# Nanobody swaps against a PqqD family chaperone

The target was the lasso peptide biosynthesis PqqD family chaperone from Litorilinea aerophila.

Target sequence: MHLTDSTDSLSLASWVVATKDQIAAQFGDEVVVLGFQTGSYYGLGGVGVTIWNLLQEPRTVAEIRDRLCAEYDVAPEQCEQDLLSFLRQLAQKDLIQVLAQPPL

Starting nanobody (numbered sequentially, like the target): QVQLVESGGGLVQAGGSLKVSCAASGRTISDYTMAWFRQAPGKEREFVSGIRISGRTDYADSVKGRFTISRDNTKNTVSLQMDSLKPEDTAVYYCAASTPGISLSGEAEDYAYWGQGTQVTVSS

This is the structural model for those sequences.
Amino acid sequence: MHLTDSTDSLSLASWVVATKDQIAAQFGDEVVVLGFQTGSYYGLGGVGVTIWNLLQEPRTVAEIRDRLCAEYDVAPEQCEQDLLSFLRQLAQKDLIQVLAQPPL
Amino acid sequence: QVQLVESGGGLVQAGGSLKVSCAASGRTISDYTMAWFRQAPGKEREFVSGIRISGRTDYADSVKGRFTISRDNTKNTVSLQMDSLKPEDTAVYYCAASTPGISLSGEAEDYAYWGQGTQVTVSS
Repeated sequence: MHLTDSTDSLSLASWVVATKDQIAAQFGDEVVVLGFQTGSYYGLGGVGVTIWNLLQEPRTVAEIRDRLCAEYDVAPEQCEQDLLSFLRQLAQKDLIQVLAQPPL
Repeated sequence: QVQLVESGGGLVQAGGSLKVSCAASGRTISDYTMAWFRQAPGKEREFVSGIRISGRTDYADSVKGRFTISRDNTKNTVSLQMDSLKPEDTAVYYCAASTPGISLSGEAEDYAYWGQGTQVTVSS
């Protein structure tokens, strides 16, 4: 029995959203997220806080990238690579859902 | 992609001091959590110290009060000053960087970028 991990297929067309089972708290310029299901403790800073706020509603990865490129002075290719790496790590910690299609 | 190169390892007597440094290239380190991990022969890689994007520092209990992590954003380097060294500090020391936006983790699997390591040997 083989289960495909959707984090390996994460792409610009993927829909992403923060999972419902976590608490986030602000500590200075950082946000700390605690996932109830895993007990994982994850700190976010800088651009990570911006991305986390966008993830509170379902969005495509491409939409998030476009917003980051408009807000931050970063080359689009680098922005995309950083964003995908960030989202993969959050998915591995069960802090986001990765969906192939838009949620209803 | 950030590239990380450690330097400054060597042989030192117990009770001595040594400073290891990590030079980053390709990207500025101000967007990263930077950490030092170490691995002794036959052991798993363990967290030593980290410096968050905010500048706040964290230390493993075994090194608190003896080791000091620092960051120089102008030179794009992270350093670990190691004082009062003990034989049990003998290890390969690795510099690691998180994905941009990730601030806190003591787990090696949460770091995306790694240097080659520098050997620190503390003789009795």

All structures and outcomes here are computed predictions, and none was checked by experiment.

## A108P

The first mutant carried A108P in the nanobody's CDR3, where alanine had no lasting contact with the target. It came out ahead in the prediction and became the running best. Proline made no steady contact either, though the binder's R52 now rested against target E30. Proline restricts the backbone, so it may have steadied the loop's bound shape.

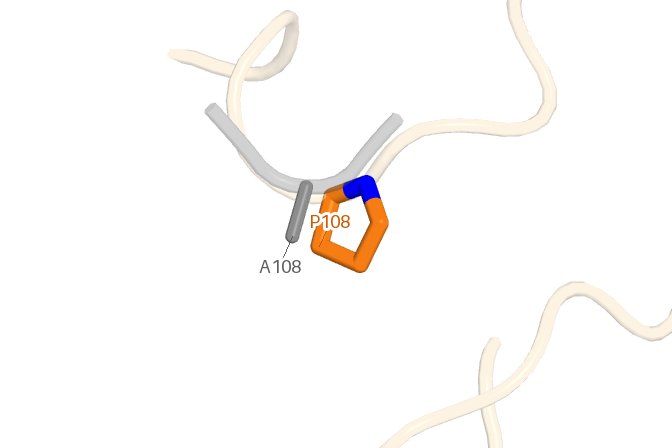
A108P, with the old side chain in gray and the new one in orange; target residues, blue in these close-ups, are too distant to appear. These views use one predicted model apiece and draw its polar contacts as dashes; the discussion ignores those that don't recur across predictions.

## T99I

T99 in CDR3 lay against S85 and F86 on a target helix and hydrogen-bonded to S85 and Q89. With T99I the modelled interface was about as good, and the swap was not kept. Isoleucine lost the hydrogen bonds but touched S85, F86 and Q89, so nonpolar contact probably made up the difference.

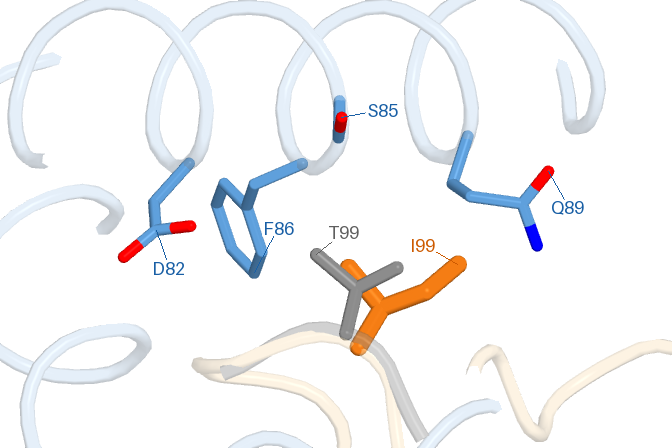
T99I beside target D82, S85, F86 and Q89.

## R52Y

R52Y replaced a CDR2 arginine that leaned on target E30 and formed a salt bridge with it. Predicted affinity was lower, and arginine stayed. Tyrosine only grazed E30. The binder's S54 gained a hydrogen bond to that glutamate and R56 a salt bridge, but these apparently could not replace a positive charge at 52.

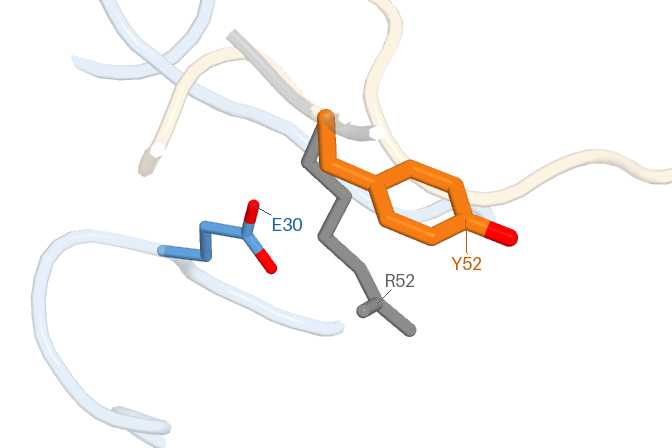
R52Y next to target E30.

## I102H

I102H put histidine in place of a CDR3 isoleucine nestled against the target's Y42 and F86. The mutant ranked far worse and was dropped. It could not be placed reliably on the target, leaving no contacts to interpret. A polar ring was probably a poor substitute for an aliphatic chain between these aromatic residues.

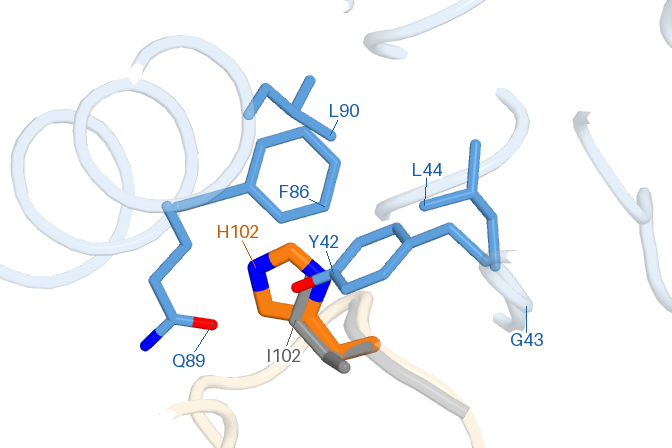
I102H among target Y42, L44, F86, Q89 and L90.

## T33A and I102L

This mutant combined T33A, at a CDR1 position with no steady target contact, and I102L, at the isoleucine touching target Y42 and F86. The modelled interface improved, and both swaps entered the running best. A33 stayed clear of the target. L102 lay against F86 and Q89, and the binder's T99 also settled against Q89. Leucine may have fitted the helix face better, but neither swap was tested alone, so the credit cannot be assigned.

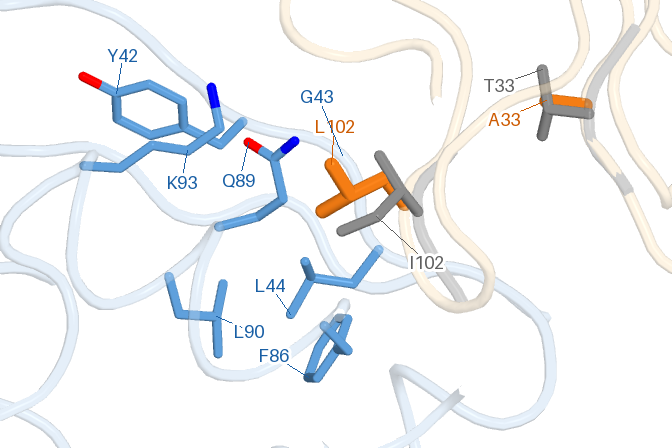
I102L and T33A, with target Y42, F86, Q89 and K93.

## G101L

G101 in CDR3 made a backbone-to-backbone hydrogen bond with G45 in a target loop. G101L came out far behind in the prediction and was discarded. No dependable binding position emerged. Where two backbones approach so closely there is probably little room for a side chain, and the loop may also need angles that only glycine adopts easily.

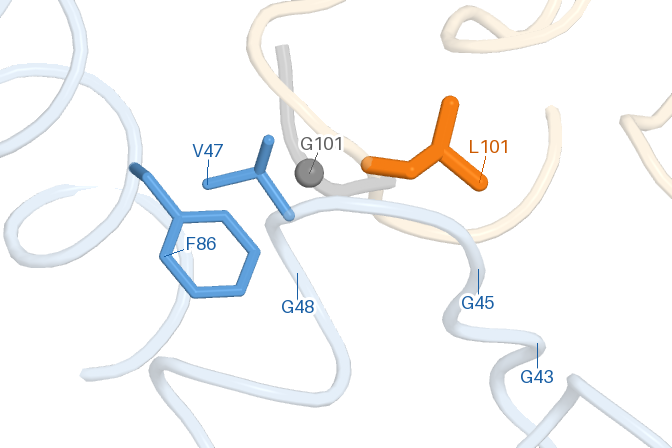
G101L near target G43, G45, V47, G48 and F86.

## L102N and E109P

L102N and E109P were made together in CDR3. The leucine had touched target F86 and Q89, and the glutamate's backbone had hydrogen-bonded to Q89. The modelled interface deteriorated sharply, and neither swap was kept. P109 preserved the backbone bond. N102 hydrogen-bonded to Y42 and Q89 and lay against Y42, but left F86. Losing that hydrophobic contact is a plausible cause, although strain from the proline cannot be excluded.

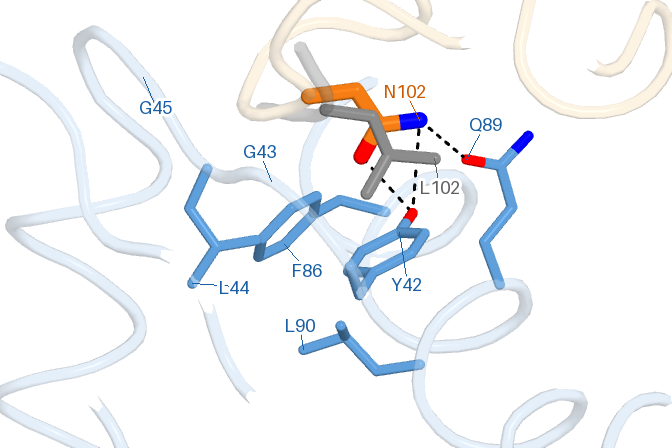
L102N with target Y42, L44, F86 and Q89.

## T99I alongside L102

T99I was tried on the updated running best, where threonine touched target S85 and Q89 and hydrogen-bonded to Q89. The ranking was again essentially unchanged, so T99 remained. Isoleucine contacted S85, F86 and Q89, while the binder's D110 picked up a hydrogen bond to Q89. Either β-branched residue seemed to suit this spot, with the hydroxyl dispensable.

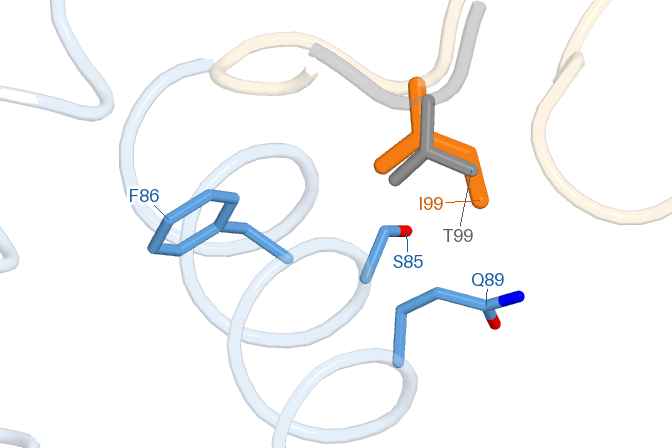
T99I against target S85, F86 and Q89.

## S103T

S103T added a methyl group to a CDR3 serine that hydrogen-bonded to target E30, paired backbones with G43 and sat against G43 and L44. This mutant ranked worse and was set aside. Threonine kept both hydrogen bonds but touched E30 in place of L44, and the binder's T99 no longer rested on Q89. The extra bulk may have nudged the loop out of a tight fit along the strand.

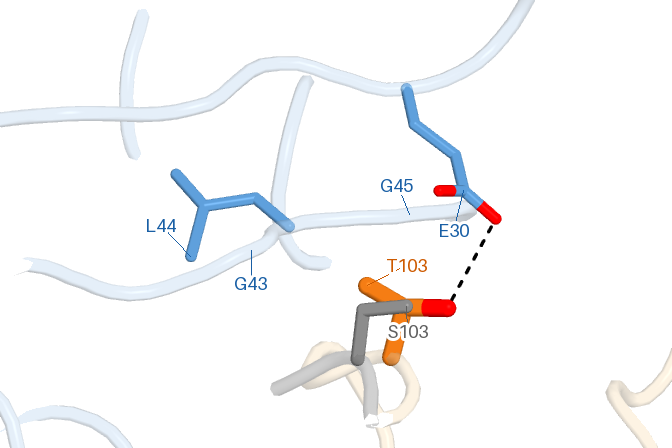
S103T beside target E30, G43, L44 and G45.

## L102S

L102S, made alone, replaced the leucine lying against target F86 and Q89. Predicted affinity fell, and leucine was retained. Like asparagine, serine hydrogen-bonded to Y42 and Q89 and touched Y42 while giving up F86. The binder's D110 also gained a backbone hydrogen bond to Q89. The added polar bonds apparently mattered less than covering F86 with a hydrophobic side chain.

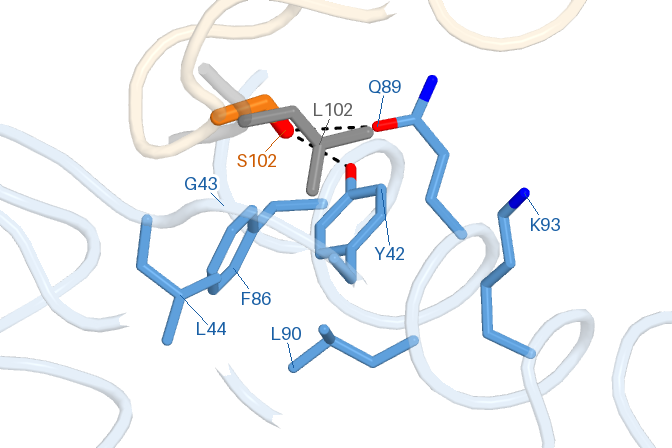
L102S among target Y42, F86, Q89 and K93.

## G101S and S103L

G101S and S103L changed the CDR3 residues whose backbones bonded to target G45 and G43, respectively; the serine also contacted E30 and L44. The pair ranked much worse and was not carried forward. The model found no convincing arrangement of the complex. Both swaps added bulk where earlier enlargements had hurt, and leucine could not hydrogen-bond to E30, so either might have been responsible.

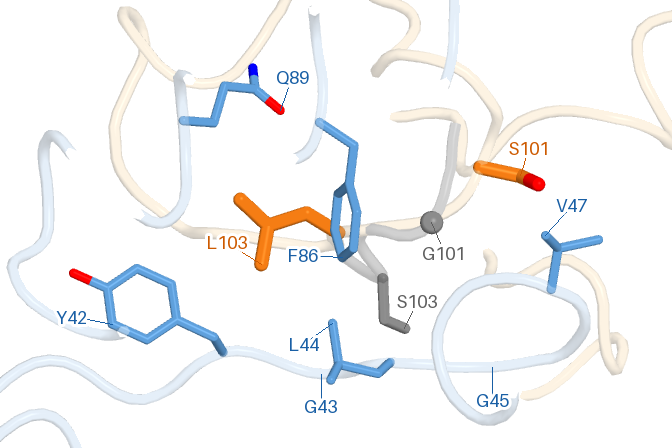
G101S and S103L with target Y42, G43, L44, G45 and F86.

## E107R

E107R reversed the charge of a CDR3 residue that had no steady hold on the target. Predicted affinity was higher, making this mutant the running best. Arginine hydrogen-bonded to the backbone of target Y41 and lay against Y42. Its long side chain, able to donate hydrogen bonds and rest on an aromatic ring, likely extended the interface along the strand.

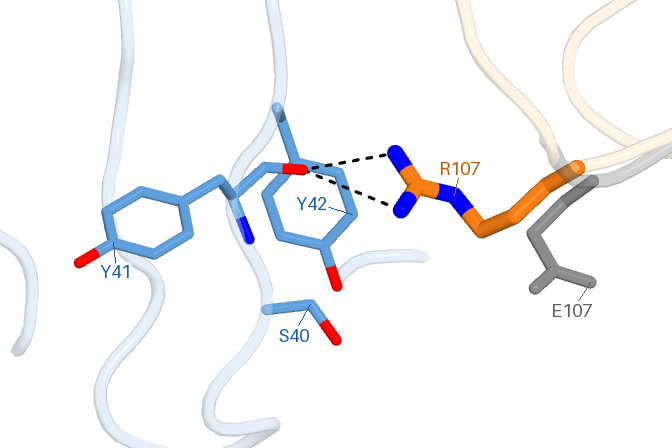
E107R near target S40, Y41 and Y42.

## R27Y and G101R

R27Y removed a CDR1 arginine that touched target Q78 and formed a salt bridge with D82, while G101R replaced the glycine bonded to target G45. The mutant fell far behind in the prediction, and both swaps were dropped. Its placement was too uncertain to show contacts. Every mutant lacking G101 had now fared this way, so crowding there could suffice as an explanation, and the cost of R27Y remained unknown.

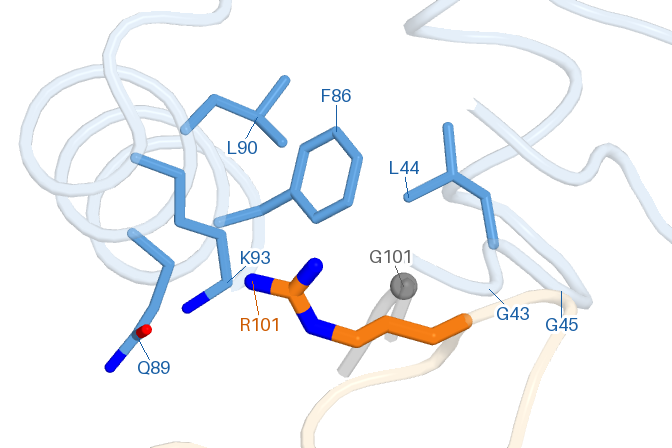
G101R laid onto the earlier design's pose, with target G43, L44, G45 and F86.

## Y32M

Y32M altered a CDR1 tyrosine that made no persistent contact with the target. The modelled interface deteriorated greatly, so tyrosine stayed. Methionine made no steady contact either, but CDR3 was disturbed. The binder's R107 left target Y41 and Y42 and came near the like charge of K93, and T99 no longer rested on Q89. The aromatic ring may have been supporting CDR3 from within the nanobody.

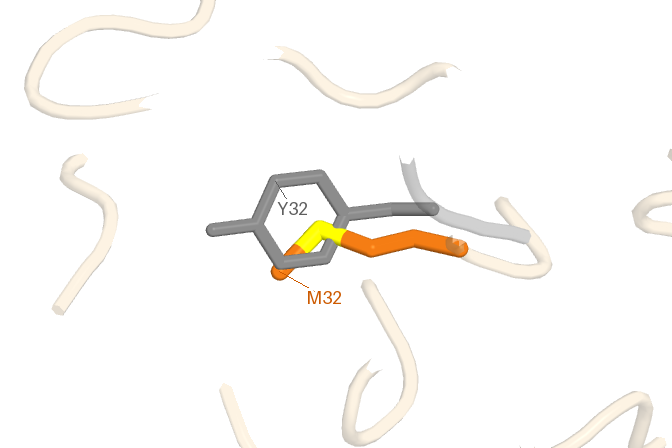
Y32M, with no target residue close enough to be drawn.

## S98A

S98A removed a hydroxyl near the start of CDR3, where serine had no regular target contact. The mutant ranked better and took over as the running best. Alanine did not engage the target either, and the contacts do not explain the gain.

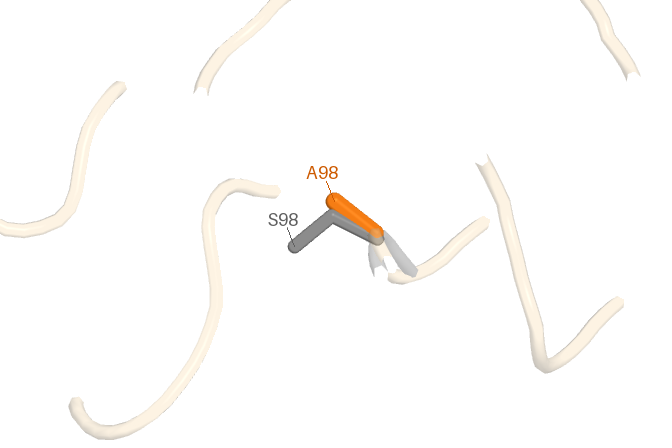
S98A, with no target residue within drawing range.

## T99P

T99P replaced the threonine that lay against target S85 and Q89 and hydrogen-bonded to Q89. Predicted affinity was much lower, and the swap was rejected. Proline touched only Q89. Elsewhere, the binder's Q1 lost its hydrogen bond to target Q81, R107 its contact with Y42, and E109 its backbone bond to Q89. Since isoleucine had been tolerated, proline's backbone constraint was a likelier cause than the missing hydroxyl.

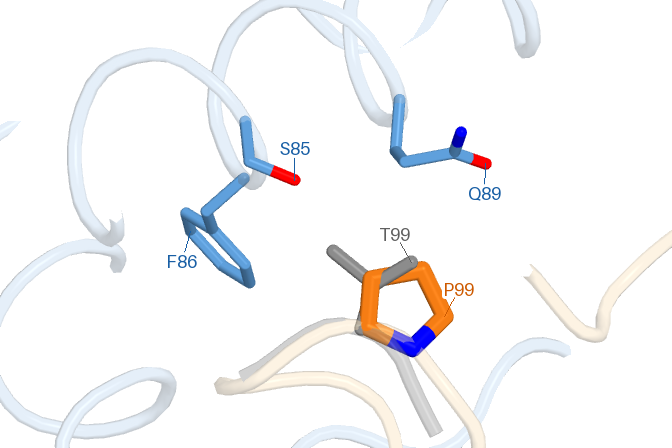
T99P beside target S85, F86 and Q89.

## P100D

P100 in CDR3 rested against target D82. With P100D the design ranked far worse, and proline was kept. No trustworthy bound structure was obtained. Aspartate would have put a negative charge beside D82 while removing a ring that stiffened the loop, and either effect could account for the loss.

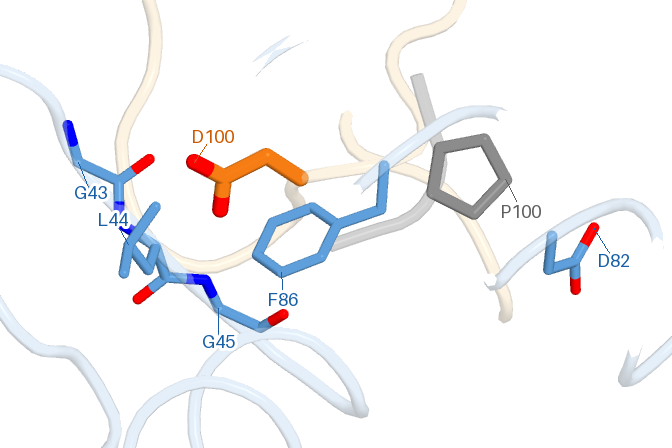
P100D laid onto the earlier design's pose, with target G45, D82 and F86.

## R107S

R107S shortened the arginine that hydrogen-bonded to the backbone of target Y41 and lay against Y42. It came out behind in the prediction, leaving the running best unchanged. Serine made no steady target contact, and the binder's Q1 lost its bond to Q81. This suggested that arginine had helped through its own contacts, beyond simply removing glutamate's negative charge.

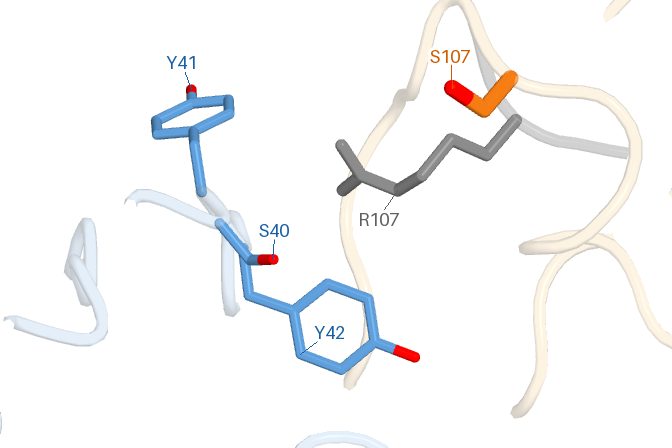
R107S near target S40, Y41 and Y42.

## The final design

The best design overall carried T33A, S98A, I102L, E107R and A108P. It ranked far better than the starting nanobody, and its interface was predicted with confidence.

Final sequence: QVQLVESGGGLVQAGGSLKVSCAASGRTISDYAMAWFRQAPGKEREFVSGIRISGRTDYADSVKGRFTISRDNTKNTVSLQMDSLKPEDTAVYYCAAATPGLSLSGRPEDYAYWGQGTQVTVSS

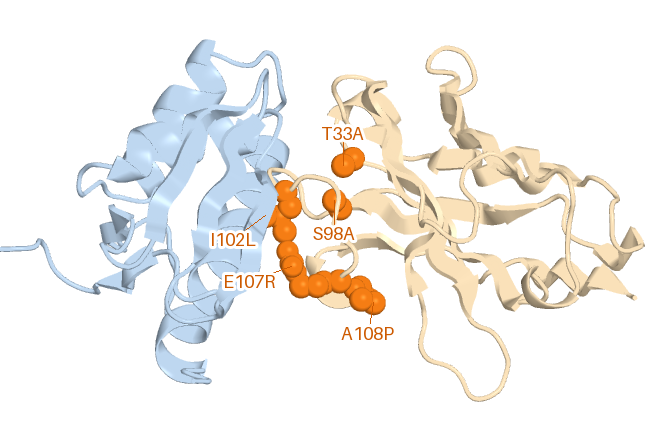
The final complex, with the target in pale blue, the binder in pale orange and side chains that differ from the start as orange spheres.

## What the target wants from a binder

The predictions favored a CDR3 fitted closely between the target's Y41–L44 strand and the helix bearing D82, S85, F86 and Q89. At its centre, they preferred glycine at binder position 101 and serine at 103, bonded to the backbones of target G45 and G43. Position 102 did best with an aliphatic side chain reaching F86, and proline suited 100, beside D82. Position 99 accepted threonine or isoleucine.

Around this core, arginine was favored at binder position 52, facing target E30, and at 107, reaching Y41 and Y42. The final model also held salt bridges from binder R27 to target D82, R56 to E30 and D110 to K93, and hydrogen bonds from Q1 to Q81 and the E109 backbone to Q89, though their individual worth was not isolated. Away from direct contact, Y32, A98 and P108 were preferred, possibly because they shaped the loop.

The predictions argued against added bulk at binder positions 101 and 103, polar residues at 102, proline at 99, aspartate at 100 and loss of the tyrosine at 32. Extra hydrogen bonds did not compensate in the models for giving up the hydrophobic contact with target F86.